The target was ribosomal RNA large subunit methyltransferase H from Pseudomonadota.

Target sequence: MRLLVAAIGRLKQGPERDLATRYRERAVALGRSLGFTACEAVEMPESRARRAPDRCAEEAAALLAHLPANGVLIVYDERGRSDLASERIAERIGAWRDGGRPALVIVIGGADGLDEAVRARADLILSFGAATLPHGLVRVLALEQLYRSLTILAGHPYHRGGPDGV

Starting minibinder sequence: DDDDDEDEEEEEDLDESLDLAALLLEHLKKHPGDTKAAAKLEKVFERMERALERFKDEEHRERLESFKKQYRKIREAHRRQQSQ

Here is the predicted structure of the unmutated complex.
């Protein structure tokens, strides 16, 4: 199963970009032994359309273009679930891999939010619970959650046994 | 000894965990009521505590205790505001 993180907007050079890159690289390394063939990150520009609905629609089309037929879509959105334990997220990722899904695409929208077409297609909608989280921190947390999910599937000590506090 | 690779991996994990803790602390200084970010930081501290029980490293221990002190100050200040 291929892994992809797709985001609207550029993550500036700095500690957020550096840490996000480190988690992605750890996910690539660990994922090879778990049946994941890649972990890529793509950044797409914010739409320049004058109206917010047009911007959201253009951004949605660009994001969904990365989702193959029968691909899995996880969306990070403020209104998503913030109560789902890391073990439950990892369990779903493992089940999708075992079910032969060709890709898992994780999407992070831009400042205008996400078009309903993206939310309607999502297989899972997640949140870190805070409407005030800066975009760069959301990217770090999403990639850390992906890496943590892979460590759970592998039995790696990064995620020590028992509940993750949930 | 042949444990050098294990020690190097553990040091890198502790560095990454401290970097994540610093970002979460910076966020919590601005938004001390963000209970999900606080819970995430507490999990990062717990993971580091377990690692430092196995892998003794005075530098990383001191940095962890400094971050925990900053976190406690943020939590106490926020609790006082809520209690009035």
């Amino acid at each position: 199963m291929r892994l992809l993180v797709a985001a609207i907007g550029r993550l500036k050079q700095g500690p957020e970009r550096d840490l996000a890159t480190r988690y992605r690289e750890r996910a690539v390394a660990l994922g090879r032994s778990l049946g994941f063939t890649a972990c890529e990150a793509v950044e797409m520009p914010e739409s320049r359309a004058r109206r917010a609905p047009d911007r959201c629609a253009e951004e949605a089309a660009a994001l969904l273009a990365h989702l193959p037929a029968n691909g899995v879509l996880i969306v990070y959105d403020e209104r998503g679930r913030s109560d789902l334990a890391s073990e439950r997220i990892a369990e779903r990722i493992g089940a999708w891999r075992d079910g032969g899904r060709p890709a898992l695409v994780i999407v992070i929208g831009g400042a205008d939010g996400l078009d309903e077409a993206v939310r309607a297609r999502a297989d899972l909608i997640l949140s870190f619970g805070a409407a005030t989280l800066p975009h760069g921190l959301v990217r770090v947390l999403a990639l850390e959650q992906l890496y943590r999910s892979l460590t759970i599937l592998a039995g790696h000590p990064y995620h020590r046994g028992g509940p993750d506090g949930v | 000894d042949d444990d050098d690779d294990e020690d190097e991996e553990e040091e890198e994990d502790l560095d990454e965990s401290l970097d994540l803790a610093a970002l979460l602390l910076e966020h919590l200084k601005k938004h001390p009521g963000d209970t999900k970010a606080a819970a995430k930081l507490e999990k990062v501290f717990e993971r580091m505590e377990r690692a430092l029980e196995r892998f003794k490293d005075e530098e990383h221990r001191e940095r962890l205790e400094s971050f925990k002190k900053q976190y406690r100050k943020i939590r106490e200040a926020h609790r006082r505001q809520q209690s009035q």

All structures and outcomes described here were computed predictions, not measurements.

In the first trial, the binder carrying Leu20Phe was predicted to attach far less firmly than the starting design. Leu20, on the binder's first helix, had rested against target Leu19 and Glu144, whereas the variant could not be placed reliably. The site may have been too tight for an aromatic ring, and leucine was kept.

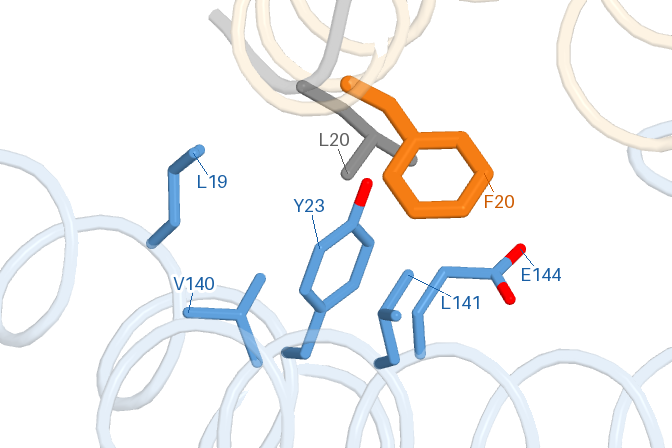
Leu20Phe, with the old side chain in gray, the new one in orange, and target Leu19, Tyr23, Val140, Leu141 and Glu144 in blue. In every panel, a dashed line is a polar contact in that particular model; the text goes by what most predictions agree on, which may be fewer bonds.

Asp19Trp, one position earlier, was modelled as a strongly affinity-reducing change and was discarded. Binder Asp19 had touched target Leu19 and formed a salt bridge with target Arg22. Tryptophan gave no dependable binding mode, perhaps because it both removed the charge pair and added bulk.

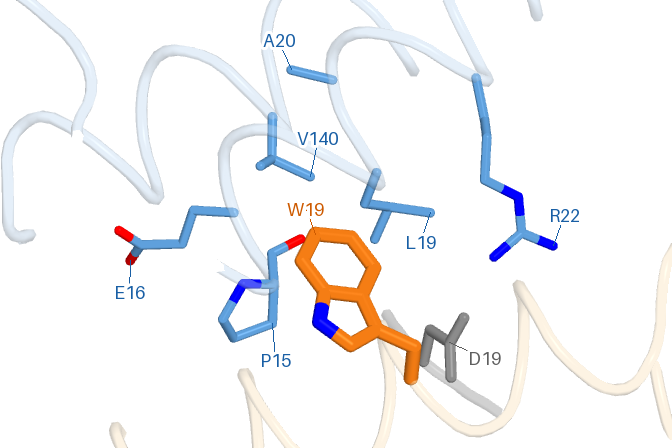
Asp19Trp, overlaid on the earlier pose, with target Pro15, Glu16, Leu19 and Arg22.

The His27Ser substitution seemed to hurt predicted binding severely and was dropped. Late in the first helix, His27 had lain against target Leu133 and Leu137. Serine was probably too small to cover these leucines, and the binder's placement became uncertain.

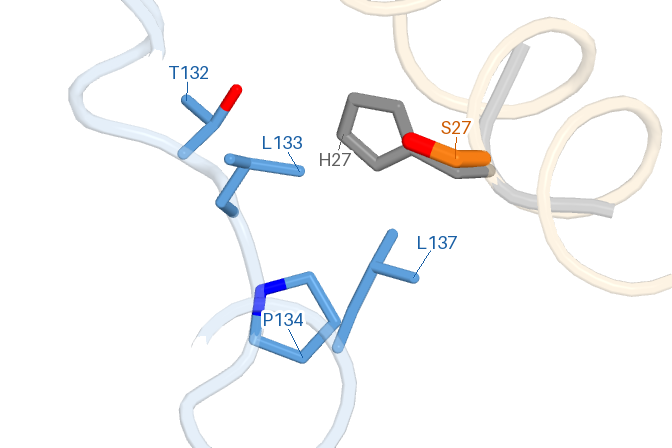
His27Ser, overlaid on the earlier pose, with target Thr132, Leu133, Pro134 and Leu137.

Carrying Leu20Tyr, the binder was expected to hold the target far less firmly, so leucine again stayed. No well-defined arrangement replaced its packing on target Leu19 and Glu144. The similar results for tyrosine and phenylalanine pointed to ring size or shape, more than the hydroxyl, as the likely problem.

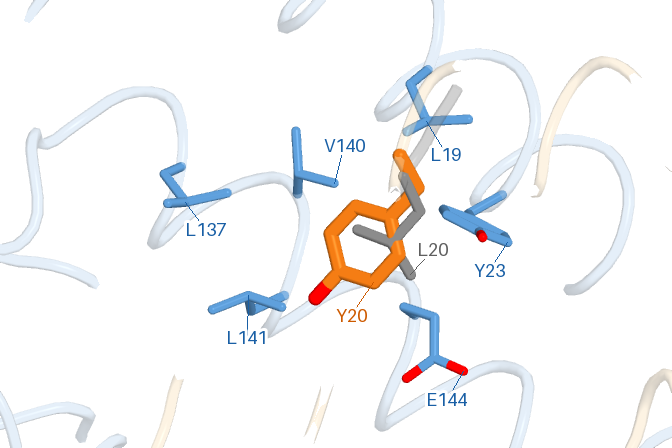
Leu20Tyr, overlaid on the earlier pose, with target Leu19, Tyr23, Leu141 and Glu144.

Leu24Ser was computed to reduce affinity greatly and was rejected. Leu24, on the first helix, had only grazed target Leu141, yet the serine variant found no settled position. So slight a contact did not explain the loss, although leucine may also have stabilized the binder's own fold.

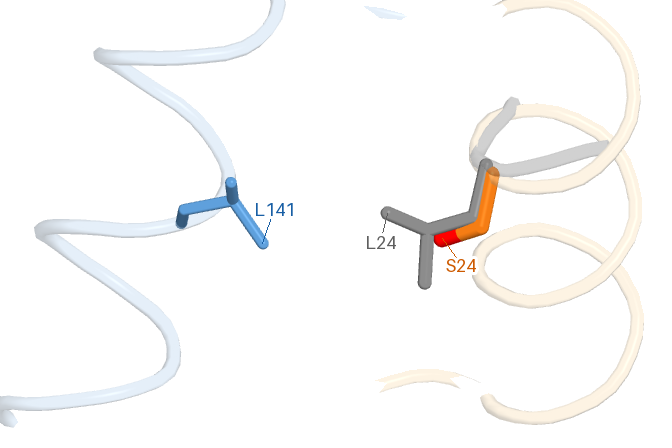
Leu24Ser, overlaid on the earlier pose, with target Leu141.

The Leu24Phe substitution appeared to help predicted binding, and this variant became the working design. Where leucine had scarcely reached target Leu141, phenylalanine packed against both Leu137 and Leu141, plausibly covering more hydrophobic surface. Elsewhere, binder Glu9 and Asp34 gained hydrogen bonds to target His156 and Thr132, respectively. Binder His27 traded target Leu137 for Thr132, while binder His31 and Lys36 lost their respective contacts with target Thr132 and Ser82.

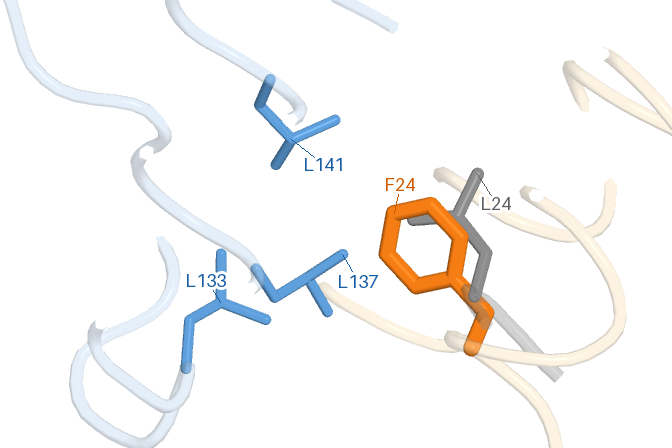
Leu24Phe with target Leu133, Leu137 and Leu141.

With Asp19Tyr, the binder was predicted to attach far less firmly than the working design, which was retained. Neutral tyrosine could not reproduce the aspartate's salt bridge to target Arg22. As with tryptophan, this was a possible cause, but the complex was too uncertain to reveal new contacts.

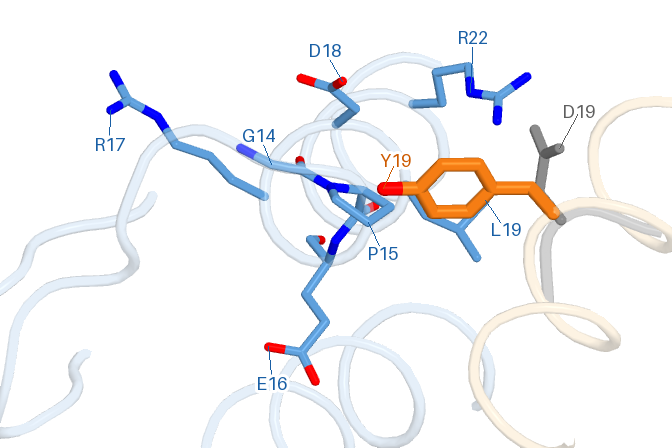
Asp19Tyr, overlaid on the earlier pose, with target Pro15, Asp18, Leu19 and Arg22.

Glu16Asn, in the binder's first helix, was modelled as a strongly affinity-enhancing change and joined Leu24Phe in the working design. Glutamate had stretched across target Leu19, Arg22, Tyr23 and Arg26, forming a salt bridge with Arg26. Asparagine kept the packing on Leu19 and Tyr23, hydrogen-bonded to Arg22 and made a backbone hydrogen bond to Tyr23. The shorter, neutral side chain may have seated the binder better against this target helix, outweighing the lost charge pair. Binder Asp13 also gained contact with target Tyr147, and binder Arg47 switched its salt bridge from target Glu144 to Asp164.

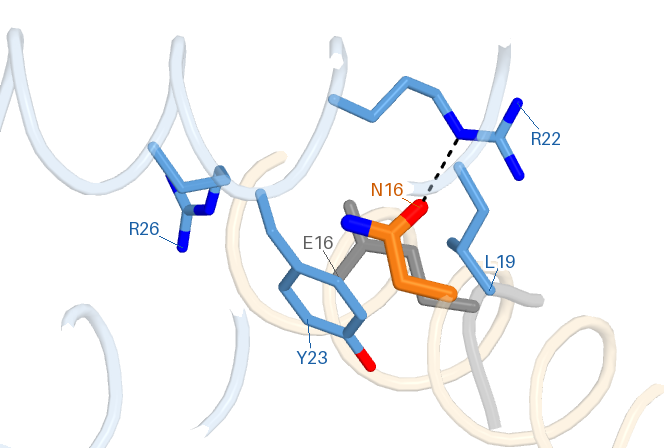
Glu16Asn with target Leu19, Arg22, Tyr23 and Arg26.

The Glu9Thr substitution seemed to do little to predicted binding and was not adopted. Early in the first helix, glutamate's packing against target Arg26 gave way to a backbone hydrogen bond with the same residue. Binder Arg47 added a salt bridge to target Glu144 and contact with target Tyr158, without evident benefit.

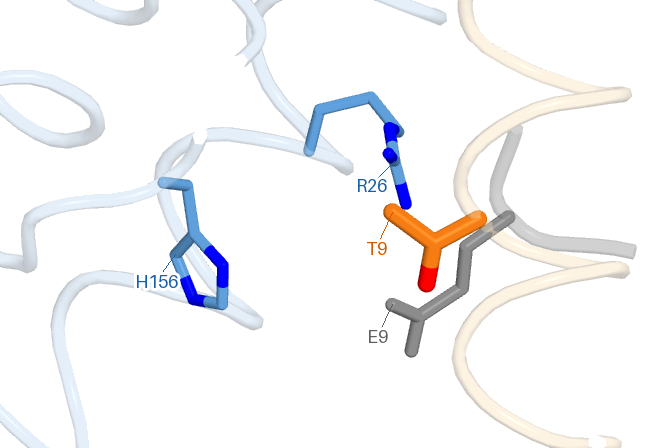
Glu9Thr with target Arg26 and His156.

Carrying Asp13Tyr, the binder was expected to attach less firmly, and aspartate was kept. From the first helix, Asp13 had formed a salt bridge with target Arg26, hydrogen-bonded to target Tyr147 and touched both Tyr147 and Tyr158. Tyrosine preserved only the Tyr158 contact, and binder Asn16 lost its backbone hydrogen bond to target Tyr23. The small carboxylate apparently supported a polar network that the ring could not.

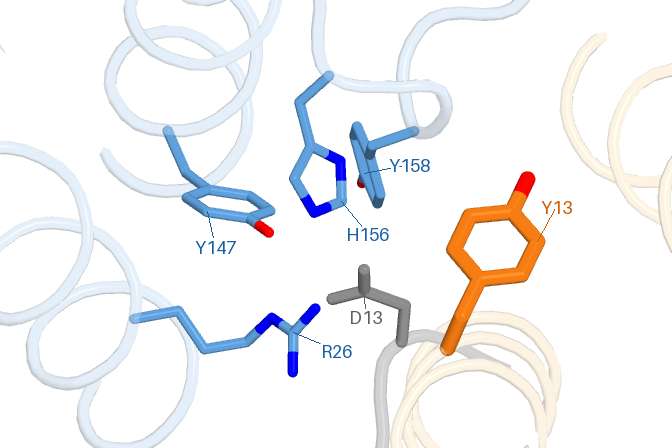
Asp13Tyr with target Arg26, Tyr147, His156 and Tyr158.

Lys40Phe, on the second helix, was computed to be roughly affinity-neutral and was set aside. Phenylalanine maintained lysine's contact with target Phe128 but lost its hydrogen bonds to the target backbone at Phe128 and Val166. Binder Leu20 also parted from target Leu141, and binder Arg47 from target Asp164. These interactions may have contributed little, or hydrophobic packing may have compensated.

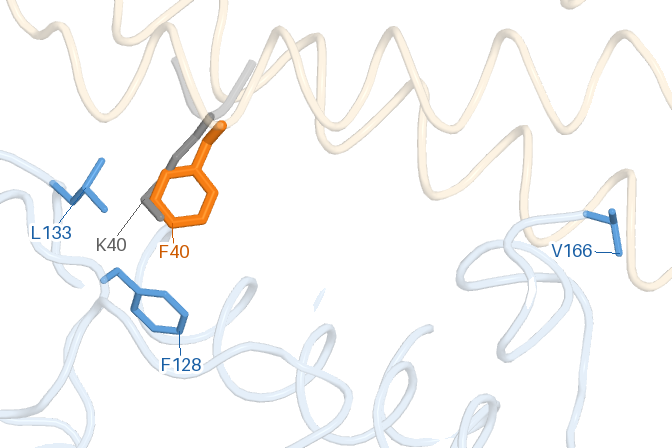
Lys40Phe with target Phe128, Leu133 and Val166.

The Lys40Ile substitution likewise seemed to leave predicted binding about the same, and lysine stayed. Isoleucine leaned on target Leu141 instead of Phe128 and Val166. The same contacts of binder Leu20 and Arg47 disappeared, while binder His27 regained target Leu137. Together, the two trials suggested that position 40 did not need a positive charge.

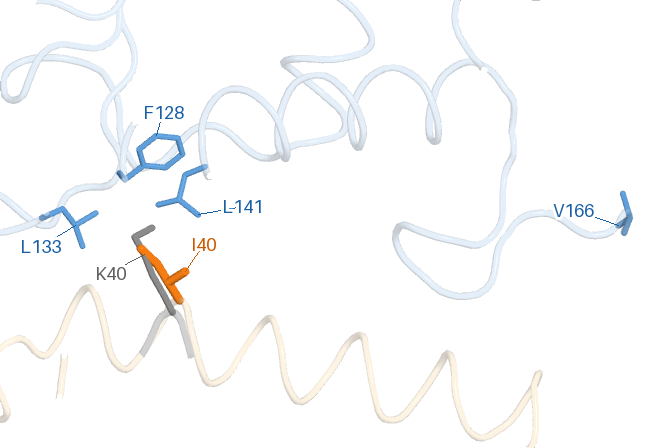
Lys40Ile with target Phe128, Leu133, Leu141 and Val166.

With Asp19Tyr, now alongside Asn16, the binder was predicted to attach less firmly, and the substitution was again dropped. This time the ring lay against target Pro15, Asp18, Leu19 and Arg22 and hydrogen-bonded to Asp18. Binder Asn16 and Leu23 also gained packing on target Arg22 and Leu19, respectively. The broader contact apparently did not make up for the aspartate's salt bridge to Arg22.

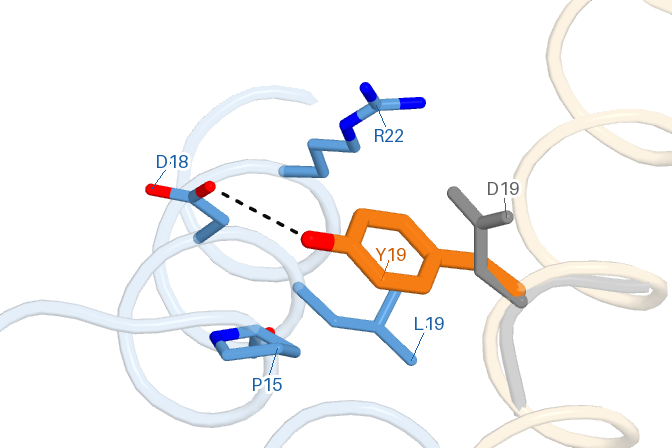
Asp19Tyr with target Pro15, Asp18, Leu19 and Arg22.

Leu23Phe was modelled as a sharply affinity-reducing change and was rejected. On the first helix, Leu23 had nestled against target Pro15, Glu16 and Leu137, but no reliable complex emerged with phenylalanine. As at binder position 20, a larger, rigid ring may have crowded the site.

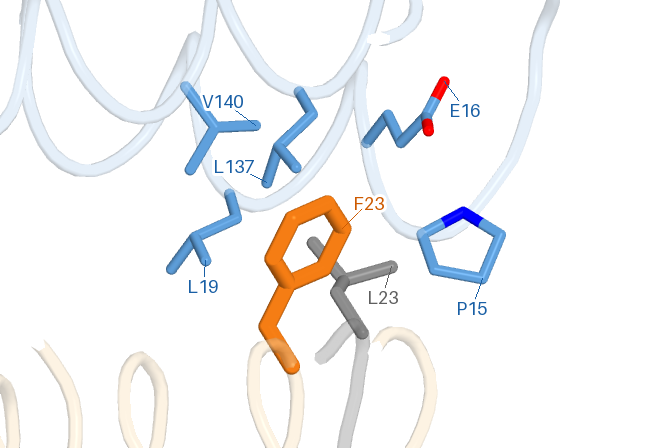
Leu23Phe with target Pro15, Glu16, Leu19, Leu137 and Val140.

The Lys36Met substitution, on the second helix, appeared to make little difference to predicted binding and was not kept. Methionine still touched target Gly129 but lacked lysine's hydrogen bond to that residue's backbone and its contact with target Ala130. Those loop interactions were probably minor.

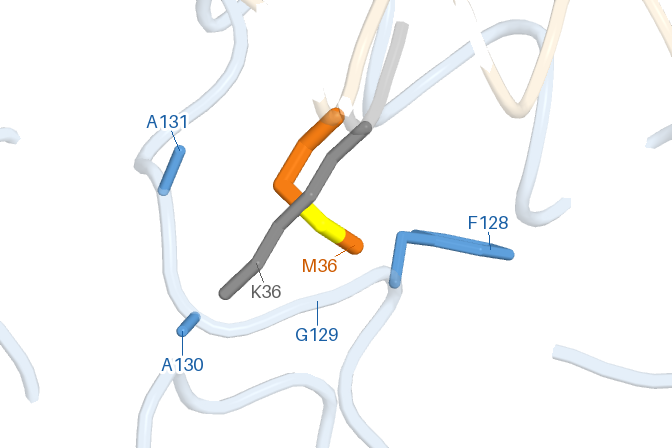
Lys36Met with target Phe128, Gly129, Ala130 and Ala131.

Carrying Asp7Glu, the binder was expected to attach about as firmly as before, and the working design stood. Neither acid, near the start of the first helix, made lasting contact with the target. Binder Arg50 gained a hydrogen bond to the backbone of target Arg160, with no apparent advantage.

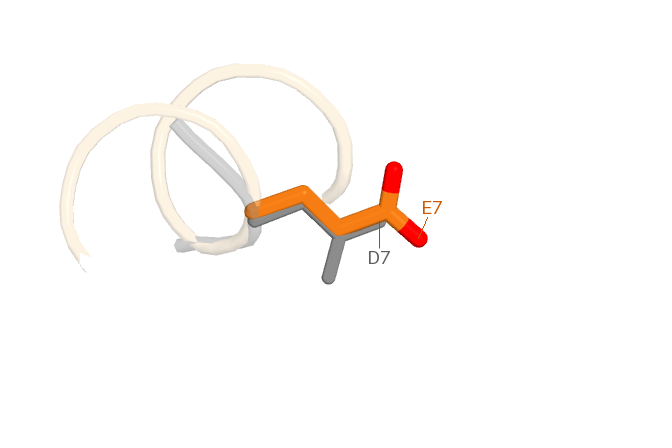
Asp7Glu, with no target residue close enough to be drawn.

The reversion Phe24Leu was computed to be about affinity-neutral, and phenylalanine was retained. Leucine only brushed target Leu137, whereas the ring had covered Leu137 and Leu141. Binder Leu20 exchanged target Leu19 and Leu141 for Glu144, and binder Leu23 lost target Pro15. Binder His27 and His31 regained target Leu137 and Thr132, respectively, which may have offset the losses. Phenylalanine's earlier advantage was thus no longer evident with Asn16 present.

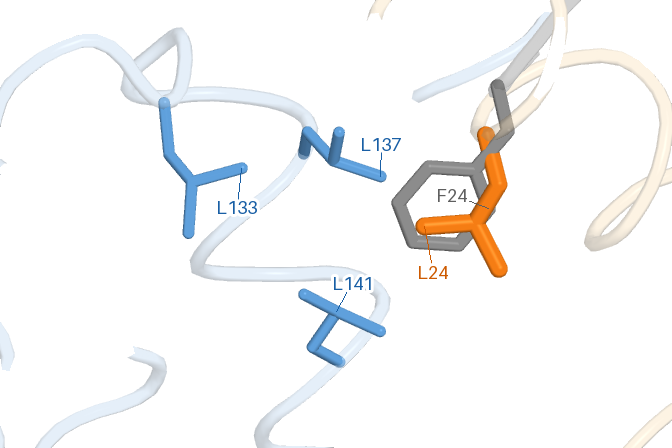
Phe24Leu with target Leu133, Leu137 and Leu141.

The best design overall carried Glu16Asn and Leu24Phe and was predicted to bind far better than the starting design, with a confidently modelled interface.

Final sequence: DDDDDEDEEEEEDLDNSLDLAALFLEHLKKHPGDTKAAAKLEKVFERMERALERFKDEEHRERLESFKKQYRKIREAHRRQQSQ

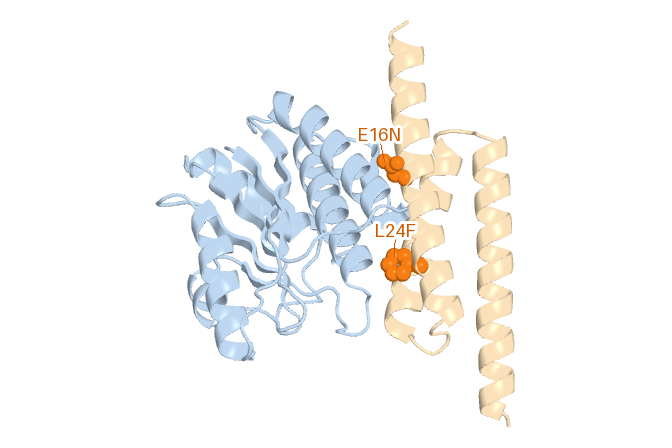
The whole final complex, with the target in pale blue, the binder in pale orange and the substituted Asn16 and Phe24 side chains as orange spheres.

Overall, the predictions favored an interface carried by the binder's first helix. Its polar section was best served by short side chains: aspartate at 13 facing target Arg26 and Tyr147, asparagine at 16 facing target Arg22 and Tyr23, and aspartate at 19 paired with target Arg22. Against target Pro15, Leu19, Leu137 and Leu141, they favored leucines at binder positions 20 and 23 and a large hydrophobic residue at 24, with histidine at 27 beside target Pro134. Binder positions 7, 9, 36 and 40 tolerated the substitutions tried. The predictions argued against replacing the acids at 13 and 19 or the leucines at 20 and 23 with aromatic rings, and against shrinking positions 24 or 27 to serine.